Fitting an antibody to a Corynebacterium glutaredoxin domain

The surface this antibody covers is made of the target's C-terminal helix, the strands beside it and a neighbouring acidic loop. The target is a glutaredoxin domain-containing protein from an unclassified Corynebacterium, and the binder is an antibody Fv. Every structure and outcome here is computed, and none comes from a binding measurement.

Target sequence: MTYHATVYSAPGCQRCRITALQLQKMGVDTTTVQIADHPDKAADMRARGELTLPLVEVSDEDGERFRWTDMRKDNLDALKALVNT

Starting design: VH: QVQLQQPGAELVRPGASVKLSCKASGYNSTVYFMNWFKQRPDQGLEWIGRIVYVLELIHYNQKFKDKAILTVDRSSSTAYMQLSSLTSEDSAVYYCTRHDIGDGLREPREYWGQGTSVTVSS VL: DVVMTQTPLSLPVSLGDQASISCRSSQTHVNADGNTYLHWYLQKPGQSPKLLIYKISNRYSGVPDRFSGSGSGTDFTLKISRVEAEDLGVYFCSQDRIKSVTFGGGTKLEIK

Predicted structure:
Amino acid sequence: MTYHATVYSAPGCQRCRITALQLQKMGVDTTTVQIADHPDKAADMRARGELTLPLVEVSDEDGERFRWTDMRKDNLDALKALVNT
Amino acid sequence: QVQLQQPGAELVRPGASVKLSCKASGYNSTVYFMNWFKQRPDQGLEWIGRIVYVLELIHYNQKFKDKAILTVDRSSSTAYMQLSSLTSEDSAVYYCTRHDIGDGLREPREYWGQGTSVTVSS
Amino acid sequence: DVVMTQTPLSLPVSLGDQASISCRSSQTHVNADGNTYLHWYLQKPGQSPKLLIYKISNRYSGVPDRFSGSGSGTDFTLKISRVEAEDLGVYFCSQDRIKSVTFGGGTKLEIK
Repeated sequence: MTYHATVYSAPGCQRCRITALQLQKMGVDTTTVQIADHPDKAADMRARGELTLPLVEVSDEDGERFRWTDMRKDNLDALKALVNT
Repeated sequence: QVQLQQPGAELVRPGASVKLSCKASGYNSTVYFMNWFKQRPDQGLEWIGRIVYVLELIHYNQKFKDKAILTVDRSSSTAYMQLSSLTSEDSAVYYCTRHDIGDGLREPREYWGQGTSVTVSS
Repeated sequence: DVVMTQTPLSLPVSLGDQASISCRSSQTHVNADGNTYLHWYLQKPGQSPKLLIYKISNRYSGVPDRFSGSGSGTDFTLKISRVEAEDLGVYFCSQDRIKSVTFGGGTKLEIK
């Protein structure tokens, strides 16, 4: 298992739940947290004009990091392919 | 059907930089990998790096980490590779490739550009 | 880190002969999905490489059935049952992994 994901969520966020489930299904070590506990992340999203949860942050032990917001099938498909190559 | 368009040749001086392009046409997929390869005459193919463009993620071969910079312009469907501090060892054919990630398909959809011949000469 | 070693470097044949090309990797690789992403390419003079076989043994669309791939672990083989003139060129094996791609040094299939 090379990648770890943090899914920043809120109560009632269906897109967050689906995203976390898809990450778990592809074998990514997935932690879900509340965005309300992370005001720095919420502020960063606003500064970028990103208004829709989830915020997904992915990292590995080599220091590689990437992120996205909202439910993005394209990004999930690309990560699934990357993990399985 | 995806077509990858690369310029045929570049003649450059030692110590300069060159920016090679790879333009995709004929397809709308947003989920794909782009790879770059180097091939010198009578030598095998060397992998330079890979772009996973929807993730804005780039993997480099350590050998090329200080030589090549890979970028992508999503609006024009064009990938770029900048090669710096050119020497005669950089004279080669450079290929871009695209590997489309198809939902439910078992066969890879792999496309190769025709290559750009870079000649580094005084 | 992975080295892909092809043998032979040059393989002279007569048309109609059977040909066999070996590829050995320095490490066993099985990706998370249980597959080994070991591929074979043919490059003809002045052309880009073309995919022949993917994931050890699967023929790409349009590849004649005289081409077959096999192997496991670190040892892989490409066979051509009856060599035709269009099969001449340089064959490469490759292995695709999460953060790297490695090619073998190539095998030139040529007329005796």

Heavy-chain residues are prefixed H: and light-chain residues L:, numbered sequentially along each chain. Unprefixed residues belong to the target. Each mutant is built on the working design, the best so far, and compared with it.

Problem: H:His59 in CDR-H2 hydrogen-bonds to Glu64, while L:Ala32 in CDR-L1 grazes Val83 and Asn84. Is H:His59Lys/L:Ala32Met something I'd regret ordering?

Solution: Probably; predicted binding gets worse. H:Lys59 forms salt bridges with Asp60 and Asp62, but L:Lys99 loses its own to Asp60, and H:Leu55 leaves Trp68. L:Met32 makes only glancing contact. The lysines may compete for the same acids, though either mutation could be responsible.

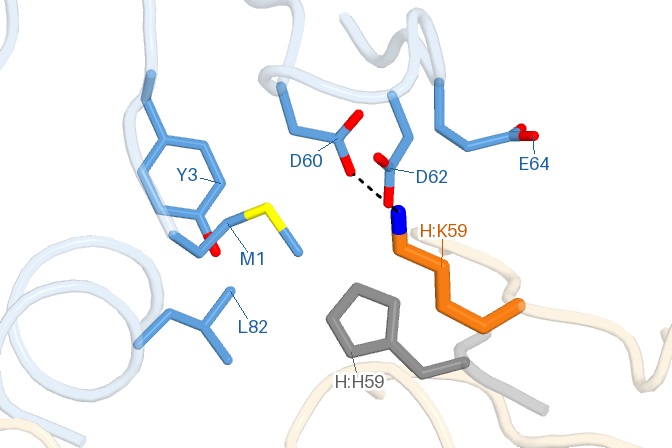
H:His59Lys near Asp60, Asp62 and Glu64, with the old side chain gray, the new one orange and target residues blue. Throughout, dashed lines are the polar contacts of just the one model drawn; the text counts only contacts that most of the models share.

Problem: L:Lys99 in CDR-L3 forms salt bridges with Asp60, Asp62 and Glu64. Could L:Lys99Tyr boost binding?

Solution: No, predicted binding falls sharply, and the mutant has no reliable docked structure. A neutral, bulky ring is probably a poor substitute for a flexible positive charge among these carboxylates.

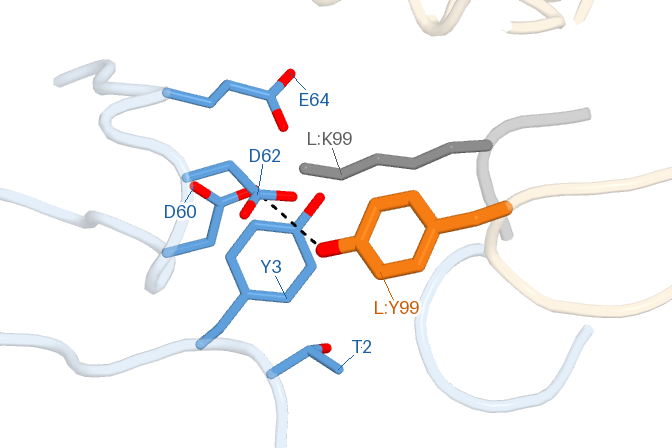
L:Lys99Tyr with Asp60, Asp62 and Glu64.

Problem: In CDR-H2, H:Leu55 nestles among Phe66, Trp68, Asn75, Ala78 and Leu79, and H:Leu57 rests on Phe66. What does H:Leu55Thr/H:Leu57Asp do to the interaction?

Solution: It is predicted to loosen it greatly, leaving the placement uncertain. Smaller polar side chains probably cover this greasy patch poorly, although their separate effects are unknown.

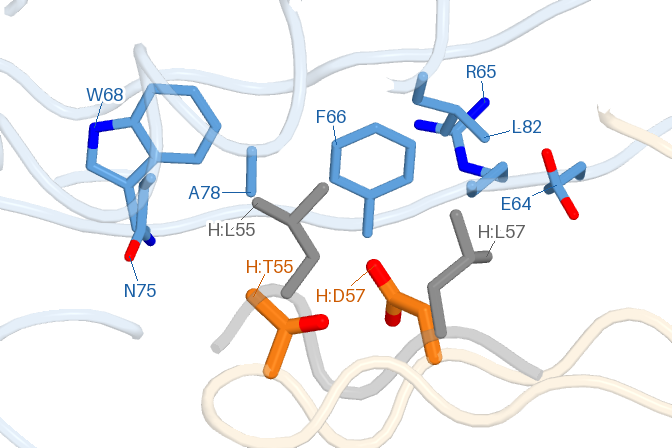
H:Leu55Thr/H:Leu57Asp laid onto the earlier design's pose, near Phe66, Trp68 and Ala78.

Problem: L:Asp33 in CDR-L1 only brushes Asn84. Up, down or flat: binding after L:Asp33Gly?

Solution: Flat, by prediction. The glycine makes no lasting contact, which suggests the aspartate contributes little. The starting design remains the working design.

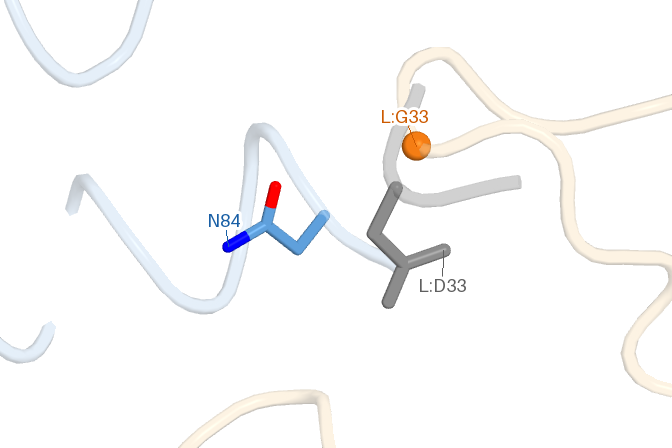
L:Asp33Gly beside Asn84.

Problem: L:Arg97 in CDR-L3 makes marginal contact with Thr85, the last target residue. Does L:Arg97Ser make the association less stable?

Solution: No, the modelled association becomes more stable, and this mutant becomes the working design. The serine has no persistent target contact, but L:Ala32 now lies against Asn84. The gain looks indirect: removing a long side chain may let the light-chain loops settle against the helix end.

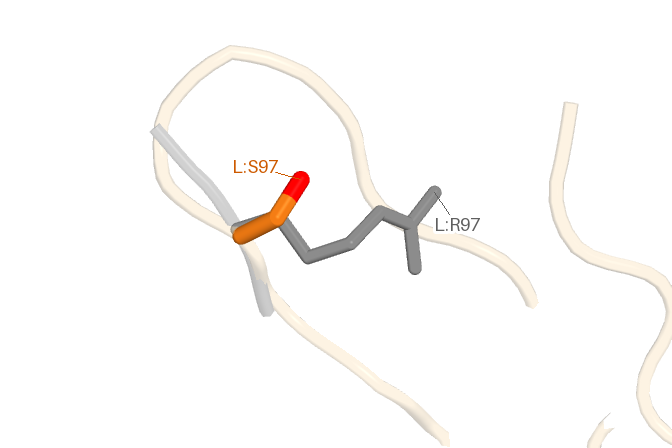
L:Arg97Ser, with the earlier binder laid onto the mutant's pose and no target residue close enough to draw.

Problem: H:Leu57 leans on Phe66. Would I regret ordering H:Leu57Tyr?

Solution: No, it improves predicted binding and is carried forward. The tyrosine keeps Phe66, reaches Tyr3, Asp60 and Leu82, and hydrogen-bonds to Asp60. Nearby, H:Val52 meets Leu82, H:His59 switches its hydrogen bond from Glu64 to Asp60, and L:Lys99 gives up Asp60. Tyrosine seems suited to this border, offering a ring to the hydrophobic residues and a hydroxyl to the acid.

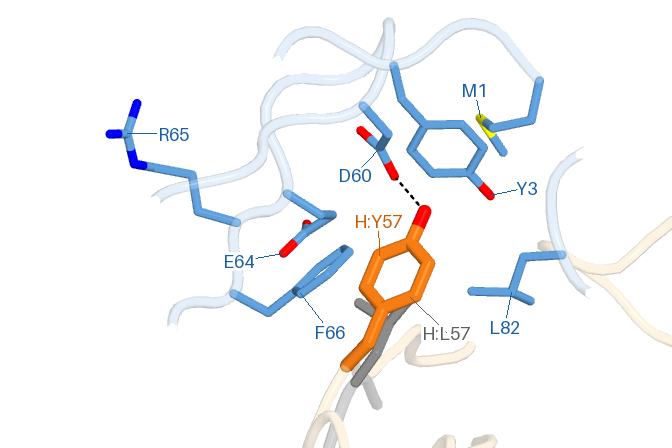
H:Leu57Tyr among Tyr3, Asp60, Phe66 and Leu82.

Problem: H:Leu55 now contacts Phe66, Trp68, Asn75 and Ala78, and its neighbour H:Glu56 skims Phe66. Could H:Leu55Ile/H:Glu56Met strengthen binding?

Solution: No, binding is expected to drop steeply. H:Ile55 misses Trp68, and H:Met56 finds no stable partner. The H:His59 bond to Asp60 and the L:Tyr37 contact with Thr85 also go. Isoleucine branches closer to the backbone than leucine, so shape may matter as much as hydrophobicity, but losing the glutamate could also contribute.

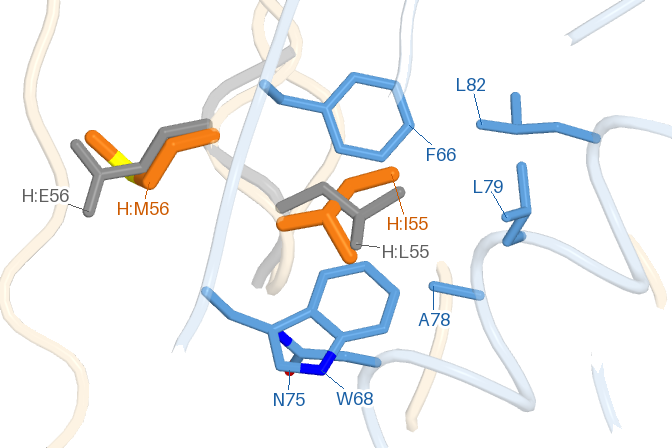
H:Leu55Ile/H:Glu56Met near Phe66, Trp68, Asn75 and Ala78.

Problem: H:Leu55 fills the patch by Phe66 and Trp68, while H:Ile101 in CDR-H3 rests on Ala81 of the helix. What does H:Leu55Pro/H:Ile101Leu do to the interaction?

Solution: It loosens the modelled interaction severely, and no dependable complex emerges. Proline shortens the side chain and constrains the backbone, making it the likelier cause, though this pair alone cannot show that.

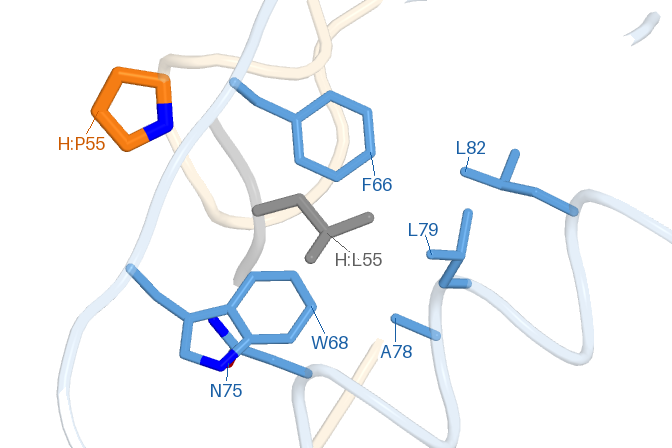
H:Leu55Pro laid onto the earlier design's pose, near Phe66, Trp68 and Ala78.

Problem: H:Tyr57 touches Tyr3, Phe66 and Leu82 and hydrogen-bonds to Asp60. Does binding go up, down or stay flat after H:Tyr57Asn?

Solution: Far down, in the prediction. Asparagine retains only Phe66. H:Leu55 picks up Leu79, while L:Tyr37 loses Thr85. A short amide apparently cannot span the site as the ring does, even though it can form hydrogen bonds.

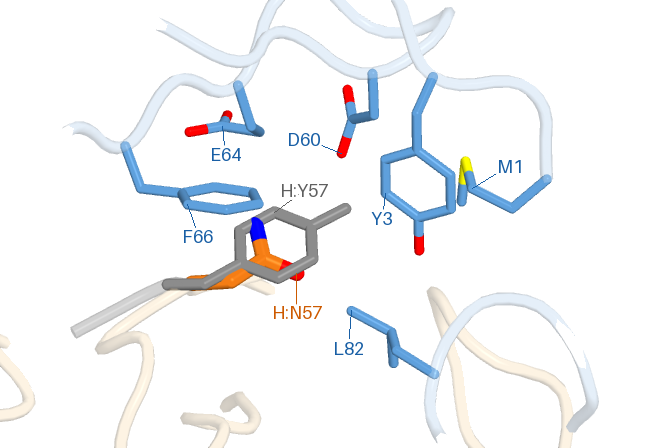
H:Tyr57Asn with Tyr3, Asp60, Phe66 and Leu82.

Problem: L:Ile98 in CDR-L3 lies against Thr85. Does L:Ile98Pro destabilize the association?

Solution: No, predicted stability is about the same, and the mutation is not kept. The proline touches Met1 instead, and L:Tyr37 also lets go of Thr85. These contacts with the target's chain ends appear fairly interchangeable.

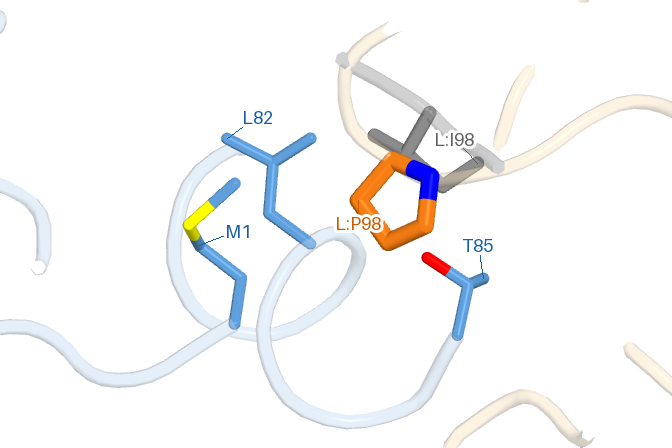
L:Ile98Pro near Met1, Leu82 and Thr85.

Problem: H:Leu55 sits between the strand's aromatic rings and the helix, and H:Ile101 covers Ala81. Is H:Leu55Arg/H:Ile101Thr an order I'd regret?

Solution: Probably; predicted binding gets much worse, with no trustworthy docking. Arginine brings a long, charged side chain to a largely nonpolar patch, and threonine offers Ala81 less hydrophobic surface. Either could hurt.

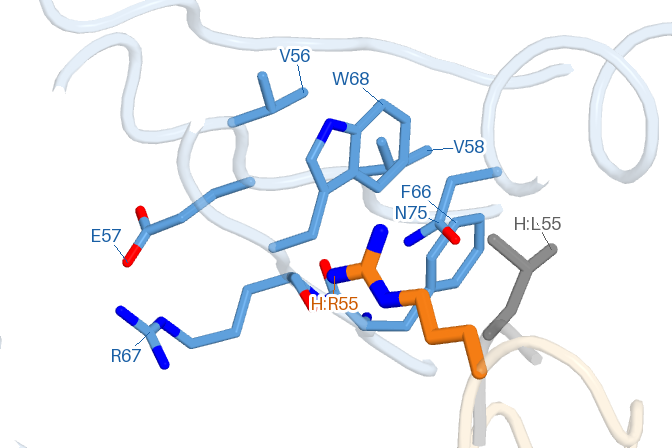
H:Leu55Arg laid onto the earlier design's pose, near Phe66, Trp68 and Asn75.

Problem: H:Tyr57 links Tyr3, Asp60 and Phe66 with Leu82 on the helix. Could H:Tyr57His boost binding?

Solution: No, predicted binding declines, though less than with asparagine. Histidine keeps Tyr3, Phe66 and the hydrogen bond to Asp60, but falls short of Leu82. New contacts from H:Leu55 to Leu79 and H:His59 to Met1 do not make up the difference. The smaller, more polar ring seems to do only part of tyrosine's job.

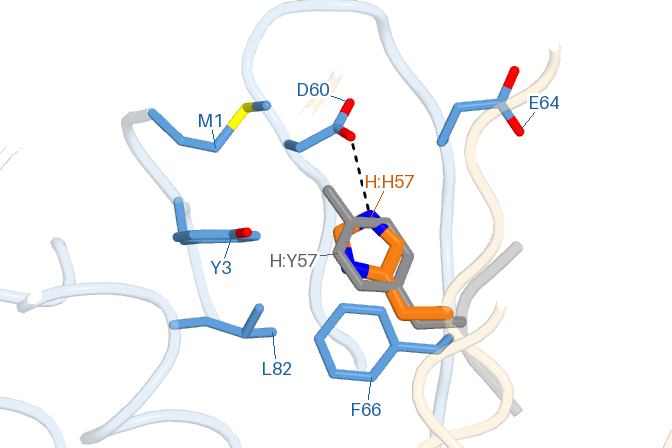
H:Tyr57His with Tyr3, Asp60, Phe66 and Leu82.

Problem: H:Thr30 in CDR-H1 has no regular target contact, and H:Ile101 touches Ala81. What does H:Thr30Asn/H:Ile101Leu do to the interaction?

Solution: It tightens the predicted interaction, giving a new working design. H:Asn30 hydrogen-bonds to Asp74, and H:Leu101 keeps Ala81. H:Val54 gains Asn75, while H:Phe33 loses Leu82. The new hydrogen bond is a plausible reason, but neither mutation is tested alone. Leucine is evidently tolerated here, which points further to proline as the trouble in H:Leu55Pro/H:Ile101Leu.

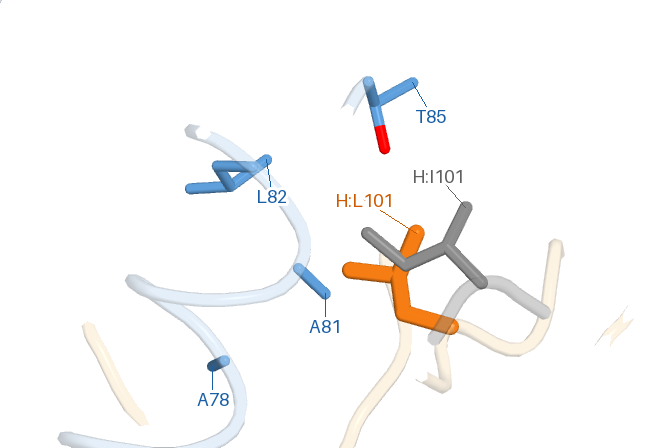
H:Ile101Leu beside Ala78, Ala81 and Leu82.

Problem: H:Asp103 in CDR-H3 makes no sustained contact, while L:Lys99 now touches Met1 and forms salt bridges with Glu61 and Asp62. Up, down or flat after H:Asp103Asn/L:Lys99Glu?

Solution: Down, as computed. H:Asn103 stays out of contact. L:Glu99 keeps Met1 but loses the salt bridges and puts a negative charge beside Asp62, the likely source of the decline. The earlier tyrosine cost more, albeit in a different working design, so charge may not be the whole story.

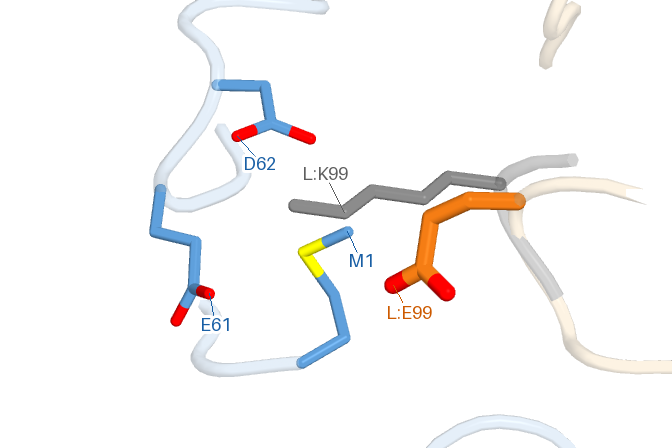
L:Lys99Glu near Met1, Glu61 and Asp62.

Problem: H:Ile58 in CDR-H2 just grazes Glu64. Does H:Ile58Tyr make the association less stable?

Solution: Yes, it is predicted to become less stable. The tyrosine likewise only skims Glu64. H:Phe33 regains Leu82, but H:His59 loses its hydrogen bond to Asp60. The direct contacts explain little, though the larger ring may disturb its neighbours.

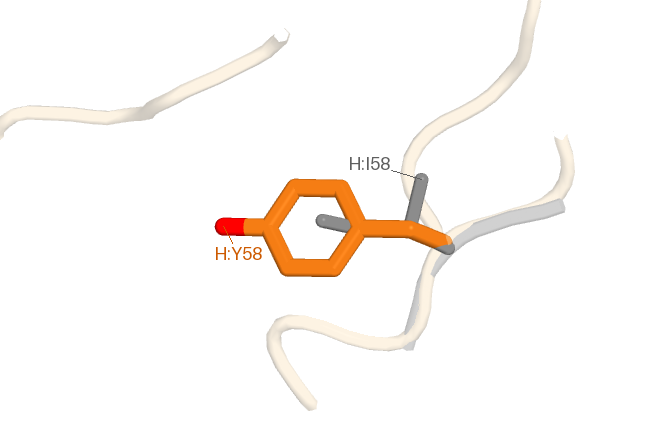
H:Ile58Tyr, with no target residue close enough to draw.

The best design overall carries H:Thr30Asn/H:Leu57Tyr/H:Ile101Leu/L:Arg97Ser. Its predicted binding is far better than the starting design's, and its interface is modelled with confidence.

Final design: VH: QVQLQQPGAELVRPGASVKLSCKASGYNSNVYFMNWFKQRPDQGLEWIGRIVYVLEYIHYNQKFKDKAILTVDRSSSTAYMQLSSLTSEDSAVYYCTRHDLGDGLREPREYWGQGTSVTVSS VL: DVVMTQTPLSLPVSLGDQASISCRSSQTHVNADGNTYLHWYLQKPGQSPKLLIYKISNRYSGVPDRFSGSGSGTDFTLKISRVEAEDLGVYFCSQDSIKSVTFGGGTKLEIK

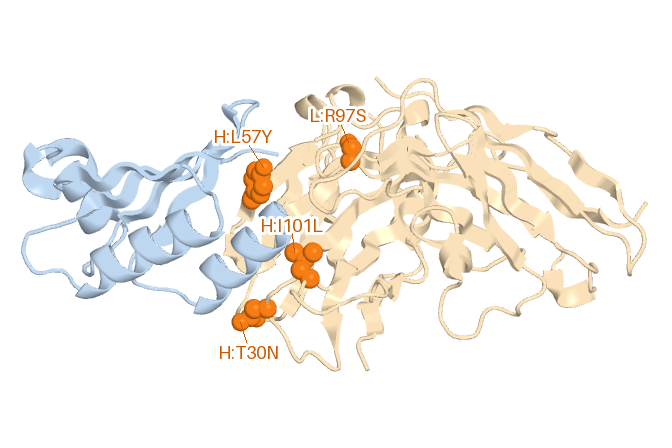
The whole final complex, with the target pale blue, the binder pale orange and the side chains that differ from the start as orange spheres.

The predictions favor a hydrophobic centre supplied by CDR-H2, with matched polar groups around it. H:Leu55 covers Phe66, Trp68, Asn75 and Ala78, and every mutant replacing it fares much worse, although each also carries another mutation. H:57 does best with tyrosine, large enough to reach Tyr3, Phe66 and Leu82 while bonding to Asp60. The acidic loop favors a positive charge at L:99, with H:His59 bonding to Asp60 alongside. Along the helix, the favored combination is a hydrogen-bond donor at H:30 for Asp74 and an aliphatic side chain at H:101 for Ala81. At L:97, small serine is preferred to arginine, while L:33 and L:98 tolerate the changes tried.

The predictions argue against short polar residues over the hydrophobic patch, an acid or aromatic ring at L:99, and tyrosine at H:58. They also suggest caution with extra salt bridges, since the mutant that adds a lysine at H:59 makes new ones and is still expected to bind less well.